A proline in a surface loop sits between a strand and a helix on the target, an exonuclease domain-containing protein from Rhodococcus. A 65-residue minibinder is modelled against this patch. Every structure and every effect on binding described here is computed rather than measured.

Target sequence: MTSTQTSPQQWARGMLVPGRAAVLDVESTNLDGSIIEICVLDAATGNPLLDTLVDPGDVPMHPDAYAVHGIALADLIGAPGWSTVHQALIAVTTGRVTLSYHSEFDRGRVLHDCARHGLDPAHLADPEMWGCIMRMRSQAEGTEKSIRLDGGHRARSDAAAARTVLLGIAEGTSAPSTTVDPATTSHLPL

Starting binder: MDREQIGEYTLEEVEDDGRVYLQLEGPGVIIRLPYPPDDEEESEPVRRILREIVEAWERRRRRRR

The predicted pose of the binder on its target:
Amino acid sequence: MTSTQTSPQQWARGMLVPGRAAVLDVESTNLDGSIIEICVLDAATGNPLLDTLVDPGDVPMHPDAYAVHGIALADLIGAPGWSTVHQALIAVTTGRVTLSYHSEFDRGRVLHDCARHGLDPAHLADPEMWGCIMRMRSQAEGTEKSIRLDGGHRARSDAAAARTVLLGIAEGTSAPSTTVDPATTSHLPL
Amino acid sequence: MDREQIGEYTLEEVEDDGRVYLQLEGPGVIIRLPYPPDDEEESEPVRRILREIVEAWERRRRRRR
Repeated sequence: MTSTQTSPQQWARGMLVPGRAAVLDVESTNLDGSIIEICVLDAATGNPLLDTLVDPGDVPMHPDAYAVHGIALADLIGAPGWSTVHQALIAVTTGRVTLSYHSEFDRGRVLHDCARHGLDPAHLADPEMWGCIMRMRSQAEGTEKSIRLDGGHRARSDAAAARTVLLGIAEGTSAPSTTVDPATTSHLPL
Repeated sequence: MDREQIGEYTLEEVEDDGRVYLQLEGPGVIIRLPYPPDDEEESEPVRRILREIVEAWERRRRRRR
């Protein structure tokens, strides 16, 4: 018997090997706009590798984006610009697969800002260096529908929520995030 | 292990699982970058990046006063 496919569970377990992957989330000025917040977590540990606001420069903030994340342009004055943050992003993602909940969105924002600043996106331009947690979640749950992330509207909380989904896939628990009691541990007679 | 305090921000060499990192931590920012101390060509940019970030945040905090 031969298998040429990695199950979502096997994929997620592989991504959780120490040093293998990072979980990224961004907030932006618009769906097609510039990054204003970025968080990158070590996938195995959940520890932040990068967590910062980004000053996008003279870029308008779309009201719908503001309604989601609550970050005003005034809050971004004095934050590091993309050219500085980009260097840190490359450094923390080198040698790792970059995971995000909706990888085409996050990759798109990174490429947009790299192009806008004349910067080399390096390995982040390659979609094979990315992993989409949403897609693997749908496969694990046996659905073709995209499942909405139940996150907190800021990059760190959303990256943490995405990592929680990754952990659930790795455990073989493909149900949506739950606050279900620890019934499994409470049934032990000892 | 070198440690430097810059206002409320700490810049510190940390070791984890045999690898060395340079970590910036403080209000509004946490960054941990791989830091090869025996390779100045690769380590100097790491120091520069983190100092630029802390200087930006320190300027922001001073303006809010």

That proline is P80, and the binder's helix meets it with I53, A56 and W57. On the same helix, I49 rests against target Q87 and A88, while R60 reaches the stretch before the proline. Binder I30 and R32 form backbone hydrogen bonds with target D51 and L49, and between them I31 lies against target L50. Each round edits the best design so far, called the parent.

## Round 1: L33P+R60Y

L33P+R60Y brings a large predicted gain. Binder R60 hydrogen-bonds to the target backbone at D75 and I77 and touches G78. Tyrosine keeps the D75 bond and lies across target D75, I77, G78 and A79, suggesting that a broad ring suits this surface. Binder P33 only grazes the target helix where L33 was seated, while binder W57 and R64 gain hydrogen bonds to target T52 and I77. Neither edit can be credited alone, and both are carried forward.

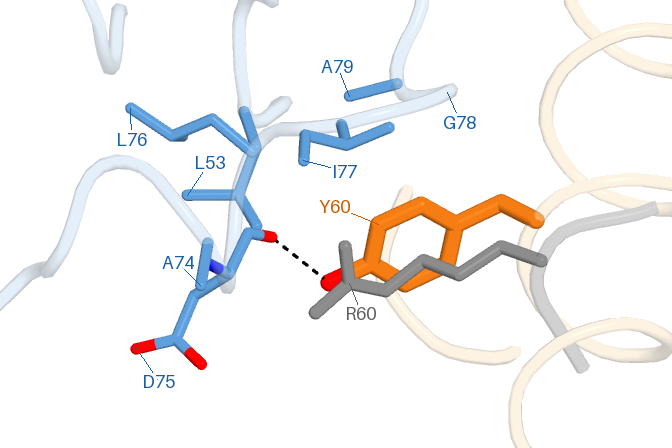
R60Y beside target D75, I77, G78 and A79, with the old side chain gray, the new one orange and target residues blue. These views use one predicted model apiece and draw its polar contacts as dashes; the text follows the consensus of the predictions, so the two can differ.

## Round 2: R19I+W57N

R19I+W57N is predicted to impair binding severely. Binder W57 covers target L53 and P80 and hydrogen-bonds to T52, whereas the small, polar asparagine merely brushes P80 and T84. Binder I53 and A56 also leave the proline. A new contact between binder I19 and target P18 apparently cannot compensate, and the parent stays.

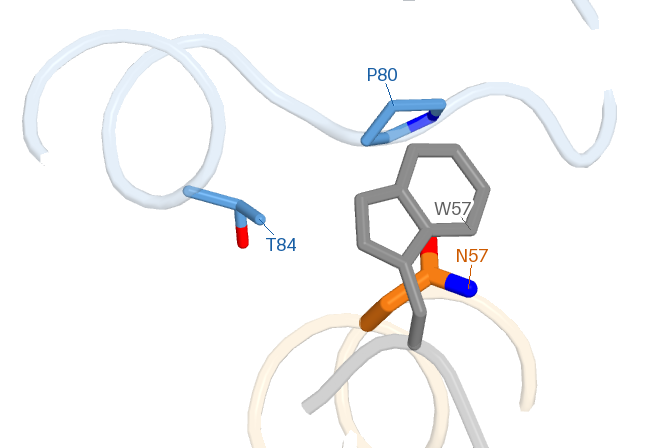
W57N near target P80 and T84, with the old binder overlaid on the new pose.

## Round 3: I31V+W57N

I31V+W57N underperforms the parent badly in silico and is discarded. The shorter valine keeps target L50 but no longer reaches A88. Binder N57 touches target P80 yet loses L53 and the T52 bond. The shared edit with round 2 points toward the missing tryptophan.

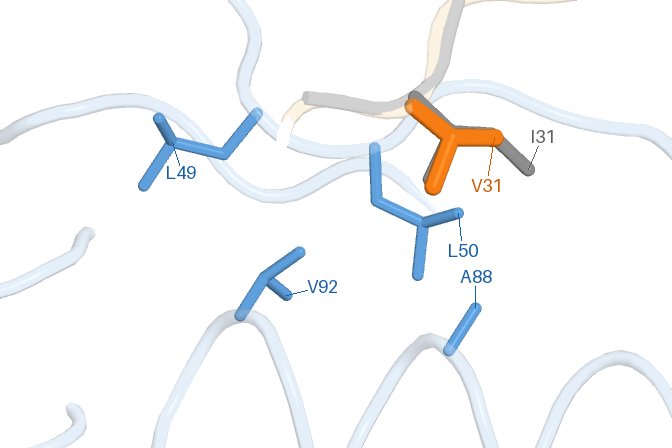
I31V among target L49, L50, A88 and V92.

## Round 4: E52Y+Y60H

E52Y+Y60H gives a large predicted loss, so the parent remains. Binder position 52 makes only marginal contact with either side chain. H60 gives up the tyrosine's bond to target D75 and nearly all its coverage of the loop, just skimming A79. That retreat may matter, although the two edits are not separated here.

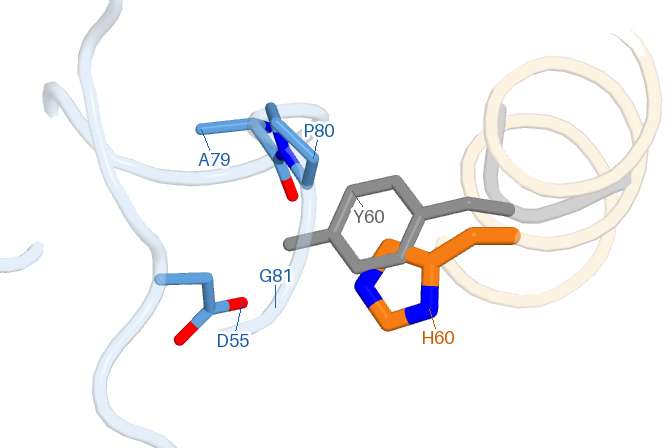
Y60H near target A79 and P80, with the old binder overlaid on the new pose.

## Round 5: R32D+I49L

R32D+I49L is predicted to be highly damaging and is dropped. In the parent, binder R32 pairs with the backbone of target L49, and binder I49 sits on target Q87 and A88. The variant cannot be placed reliably, so its contacts cannot tell us whether the reversed charge or the altered branching is responsible.

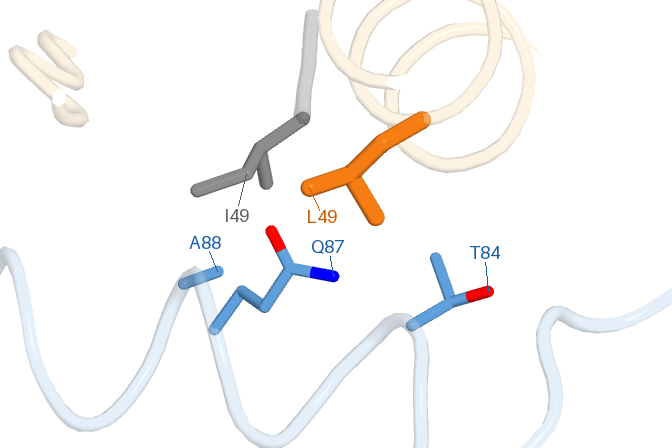
Binder I49L beside target T84, Q87 and A88.

## Round 6: I53L+W57L

With I53L+W57L, the design is expected to be a much weaker binder. The leucine at binder position 53 retains target T84 but loses P80, and L57 finds no lasting partner. Binder R64 also loses its bonds to the target backbone at A74 and I77. Hydrophobicity alone seems insufficient here: leucine has neither tryptophan's flat face nor its hydrogen-bonding ring nitrogen. The parent stands.

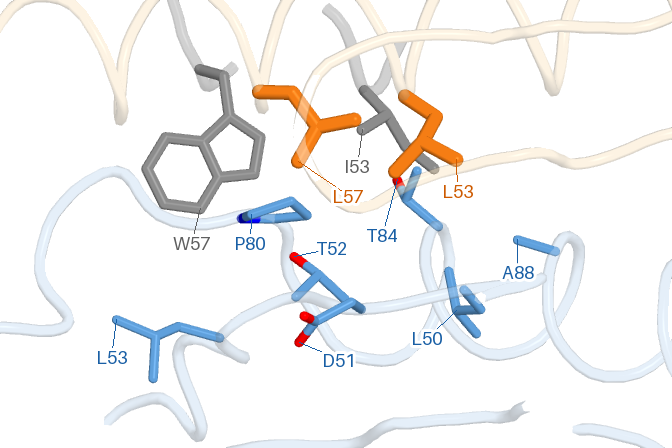
Binder I53L+W57L facing target T52, L53, P80 and T84.

## Round 7: I31Y+R64L

A large predicted loss follows I31Y+R64L, and neither edit is kept. Binder Y31 adds target V92 to the L50 and A88 contacts, but L64 cannot make the arginine's hydrogen bonds to the backbone of target A74 and I77. Either those missing bonds or the extra bulk at position 31 could be the cause. Touching more residues does not guarantee a better fit.

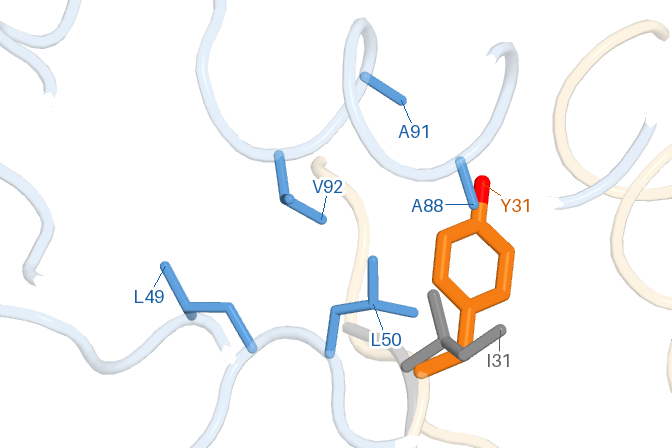
I31Y among target L50, A88 and V92.

## Round 8: D2P+I30T

D2P+I30T is predicted to improve binding and becomes the parent. Binder position 2 has no stable target contact before or after. T30, like isoleucine, rests on target P48 and pairs with the backbone of D51. Threonine keeps the beta-branched shape that strands favor while adding polarity, but the unchanged contacts do not explain the gain.

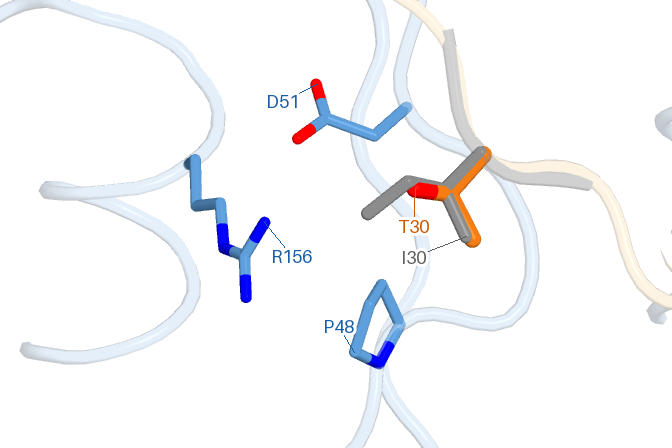
I30T beside target P48, D51 and R156.

## Round 9: I31V+Y60H

I31V+Y60H is predicted to be tolerated, performing about as well as the parent, which is retained. Binder V31 preserves the contact with target L50. This time H60 hydrogen-bonds to the target backbone at D75, I77 and A79 and lies against L76, G78 and A79, while binder R64 forms a salt bridge with target D75. Histidine can apparently stand in for tyrosine when it settles onto the loop, so round 4 does not rule it out.

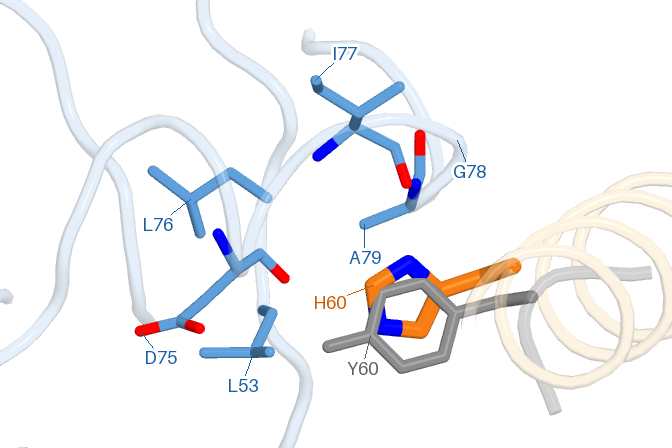
Y60H along target D75, L76, I77, G78 and A79.

## Round 10: R32N+R63K

R32N+R63K underperforms by a wide margin in silico and is set aside. Binder N32 keeps the backbone pairing with target L49 and even adds a bond to P48, while position 63 remains peripheral. Binder E52 loses a hydrogen bond to target T84, but these modest shifts leave so large a drop unexplained.

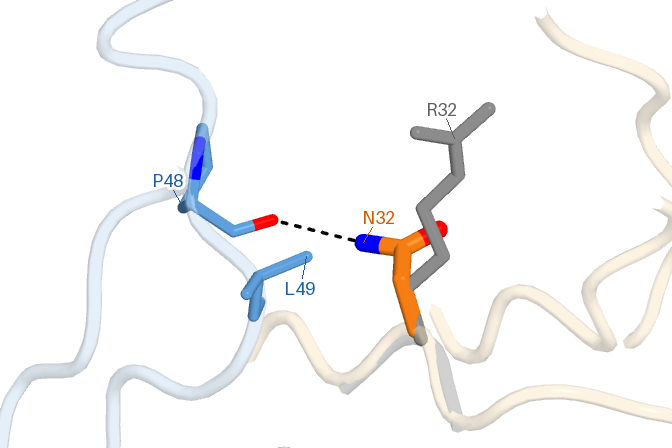
R32N next to target P48 and L49.

## Round 11: A56Y+Y60M

A56Y+Y60M is predicted to impair binding greatly, leaving the parent in place. The parent's small A56 fits against target P80, and its Y60 covers the adjoining loop. No trustworthy arrangement emerges for the variant. Crowding at the proline and removal of the ring at position 60 are both plausible causes.

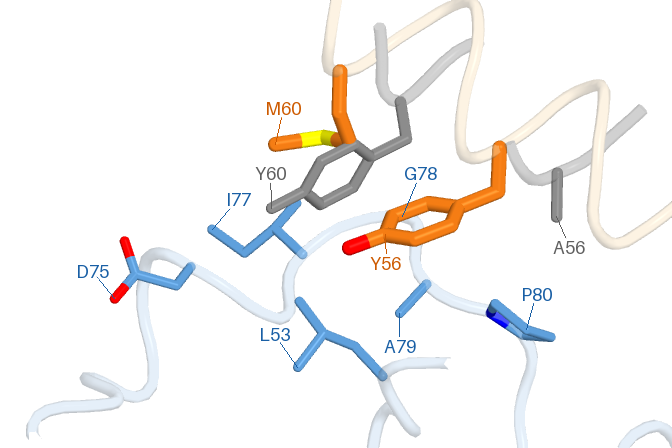
A56Y+Y60M near target D75, G78, A79 and P80.

## Round 12: P33L+Y60R

P33L+Y60R, which reverses round 1, produces a large predicted loss and is not adopted. Binder L33 regains target A88. R60 bonds to the backbone of target D75 and I77 but lies only against G78, and binder R64 loses its I77 bond. This supports the proline and tyrosine as a pair, still without dividing the credit.

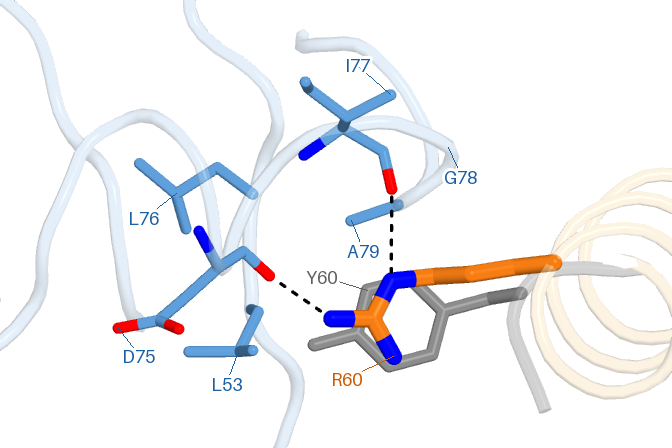
Y60R against target D75, I77, G78 and A79.

## Round 13: R48Q+W57N

R48Q+W57N is expected to make a far weaker binder, and the parent is kept. Binder R48 only grazes target Q87 in the parent, whereas W57 engages target T52, L53 and P80. The variant's position is too uncertain to interpret, but earlier rounds make the tryptophan's removal the likelier cause.

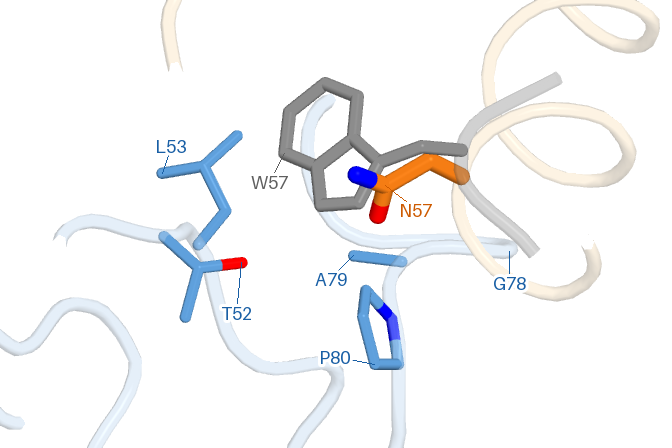
W57N near target T52, L53 and P80, with the variant overlaid on the earlier design's pose.

## Round 14: L22A+I31V

L22A+I31V outperforms the parent in silico, and both edits are carried forward. Binder position 22 has no persistent target contact, and V31 still meets target L50. Elsewhere, binder R32 settles against target L49 while binder I53 leaves target P80. Trimming two hydrophobic side chains may adjust how the binder's strands sit, though the contacts offer no clear explanation. Valine's acceptability here and in round 9 further implicates W57N in round 3.

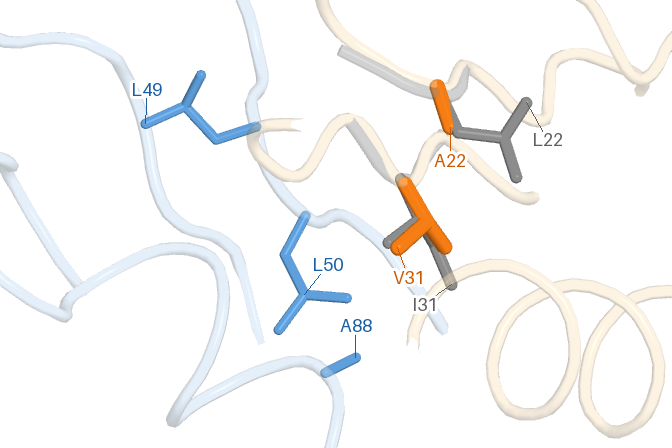
L22A+I31V with target L49, L50 and A88.

## Round 15: E40P+W57N

E40P+W57N is predicted to be strongly damaging, so the parent stays. Binder position 40 does not engage the target, although a proline could disturb its helix. N57 again forfeits target T52 and L53 and scarcely reaches P80. Binder R48 also loses the hydrogen bond that it makes to target Q87 in this parent.

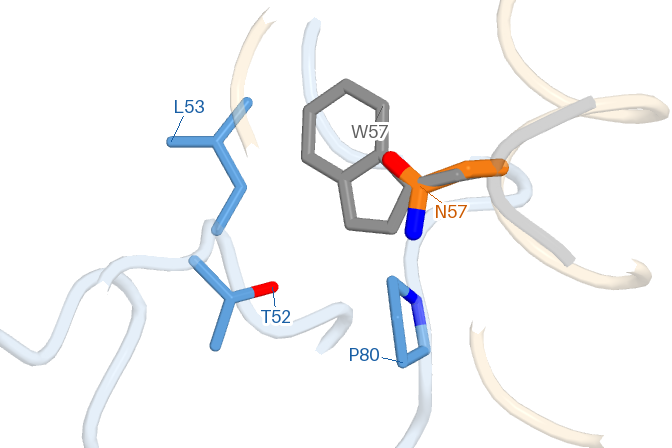
W57N facing target T52, L53 and P80.

## Round 16: R19I+E52T

R19I+E52T leaves predicted binding essentially unchanged and is not carried forward. Binder position 19 has no steady partner, while T52 nestles against target T84, which glutamate only brushed. Binder R48 loses its bond to target Q87, and binder Y60 shifts its packing from target D75 to I77. These small exchanges may cancel out.

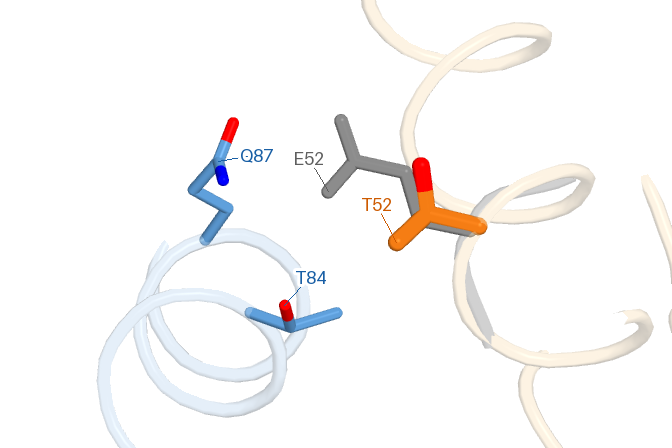
E52T beside target T84 and Q87.

## Round 17: E42A+E52T

E42A+E52T is predicted to be neutral, and the parent is retained. Binder position 42 stays out of steady contact. T52 again meets target T84, and the bond from binder R48 to target Q87 again disappears. Glutamate's negative charge therefore seems dispensable at position 52.

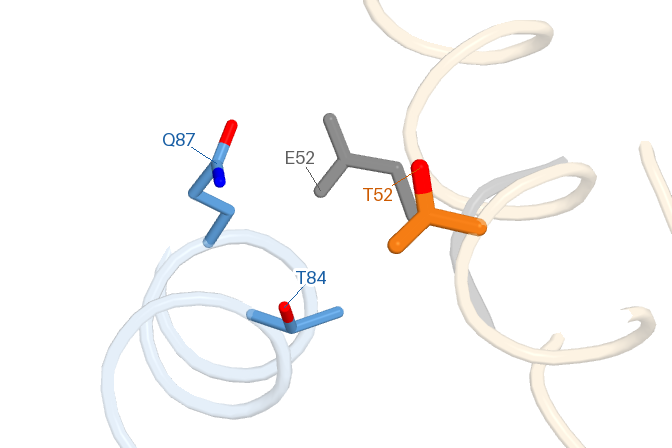
E52T with target T84 and Q87.

## What this target wants

The best design overall comes from round 14. It carries D2P+L22A+I30T+I31V+L33P+R60Y, has a confidently modelled interface and is expected to be a much stronger binder than the starting design.

Final binder: MPREQIGEYTLEEVEDDGRVYAQLEGPGVTVRPPYPPDDEEESEPVRRILREIVEAWERYRRRRR

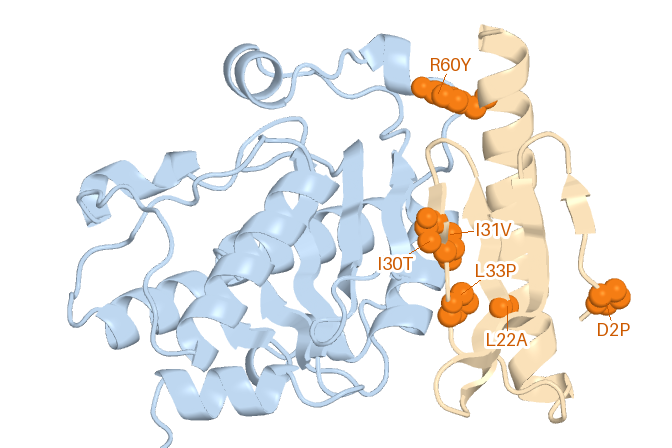
The final complex, with the target pale blue, the binder pale orange and side chains that differ from the start as orange spheres.

The predictions favor tryptophan at binder position 57, covering target P80 and L53 and hydrogen-bonding to T52. Every variant with asparagine or leucine there shows a large predicted loss, though each carries a second edit. Binder position 60 appears to want a ring that can lie along target D75 to A79 and bond to its backbone: tyrosine is the steadier choice, and histidine serves in one of two settings. The favored helix also keeps a small A56 against target P80, isoleucines at 49 and 53 against the target helix, and R64 bonded to the target backbone.

Along the target strand, the predictions favor backbone pairing through binder T30 and R32, with a compact hydrophobic residue, valine or isoleucine, at 31, and proline at 33. Threonine is tolerated at binder position 52. Beyond losing W57, the edits to avoid are aspartate or asparagine at 32, tyrosine at 31, 52 or 56, arginine or methionine at 60, and leucine at 49, 53 or 64. Each belongs to a pair with a large predicted loss, so its individual share remains uncertain.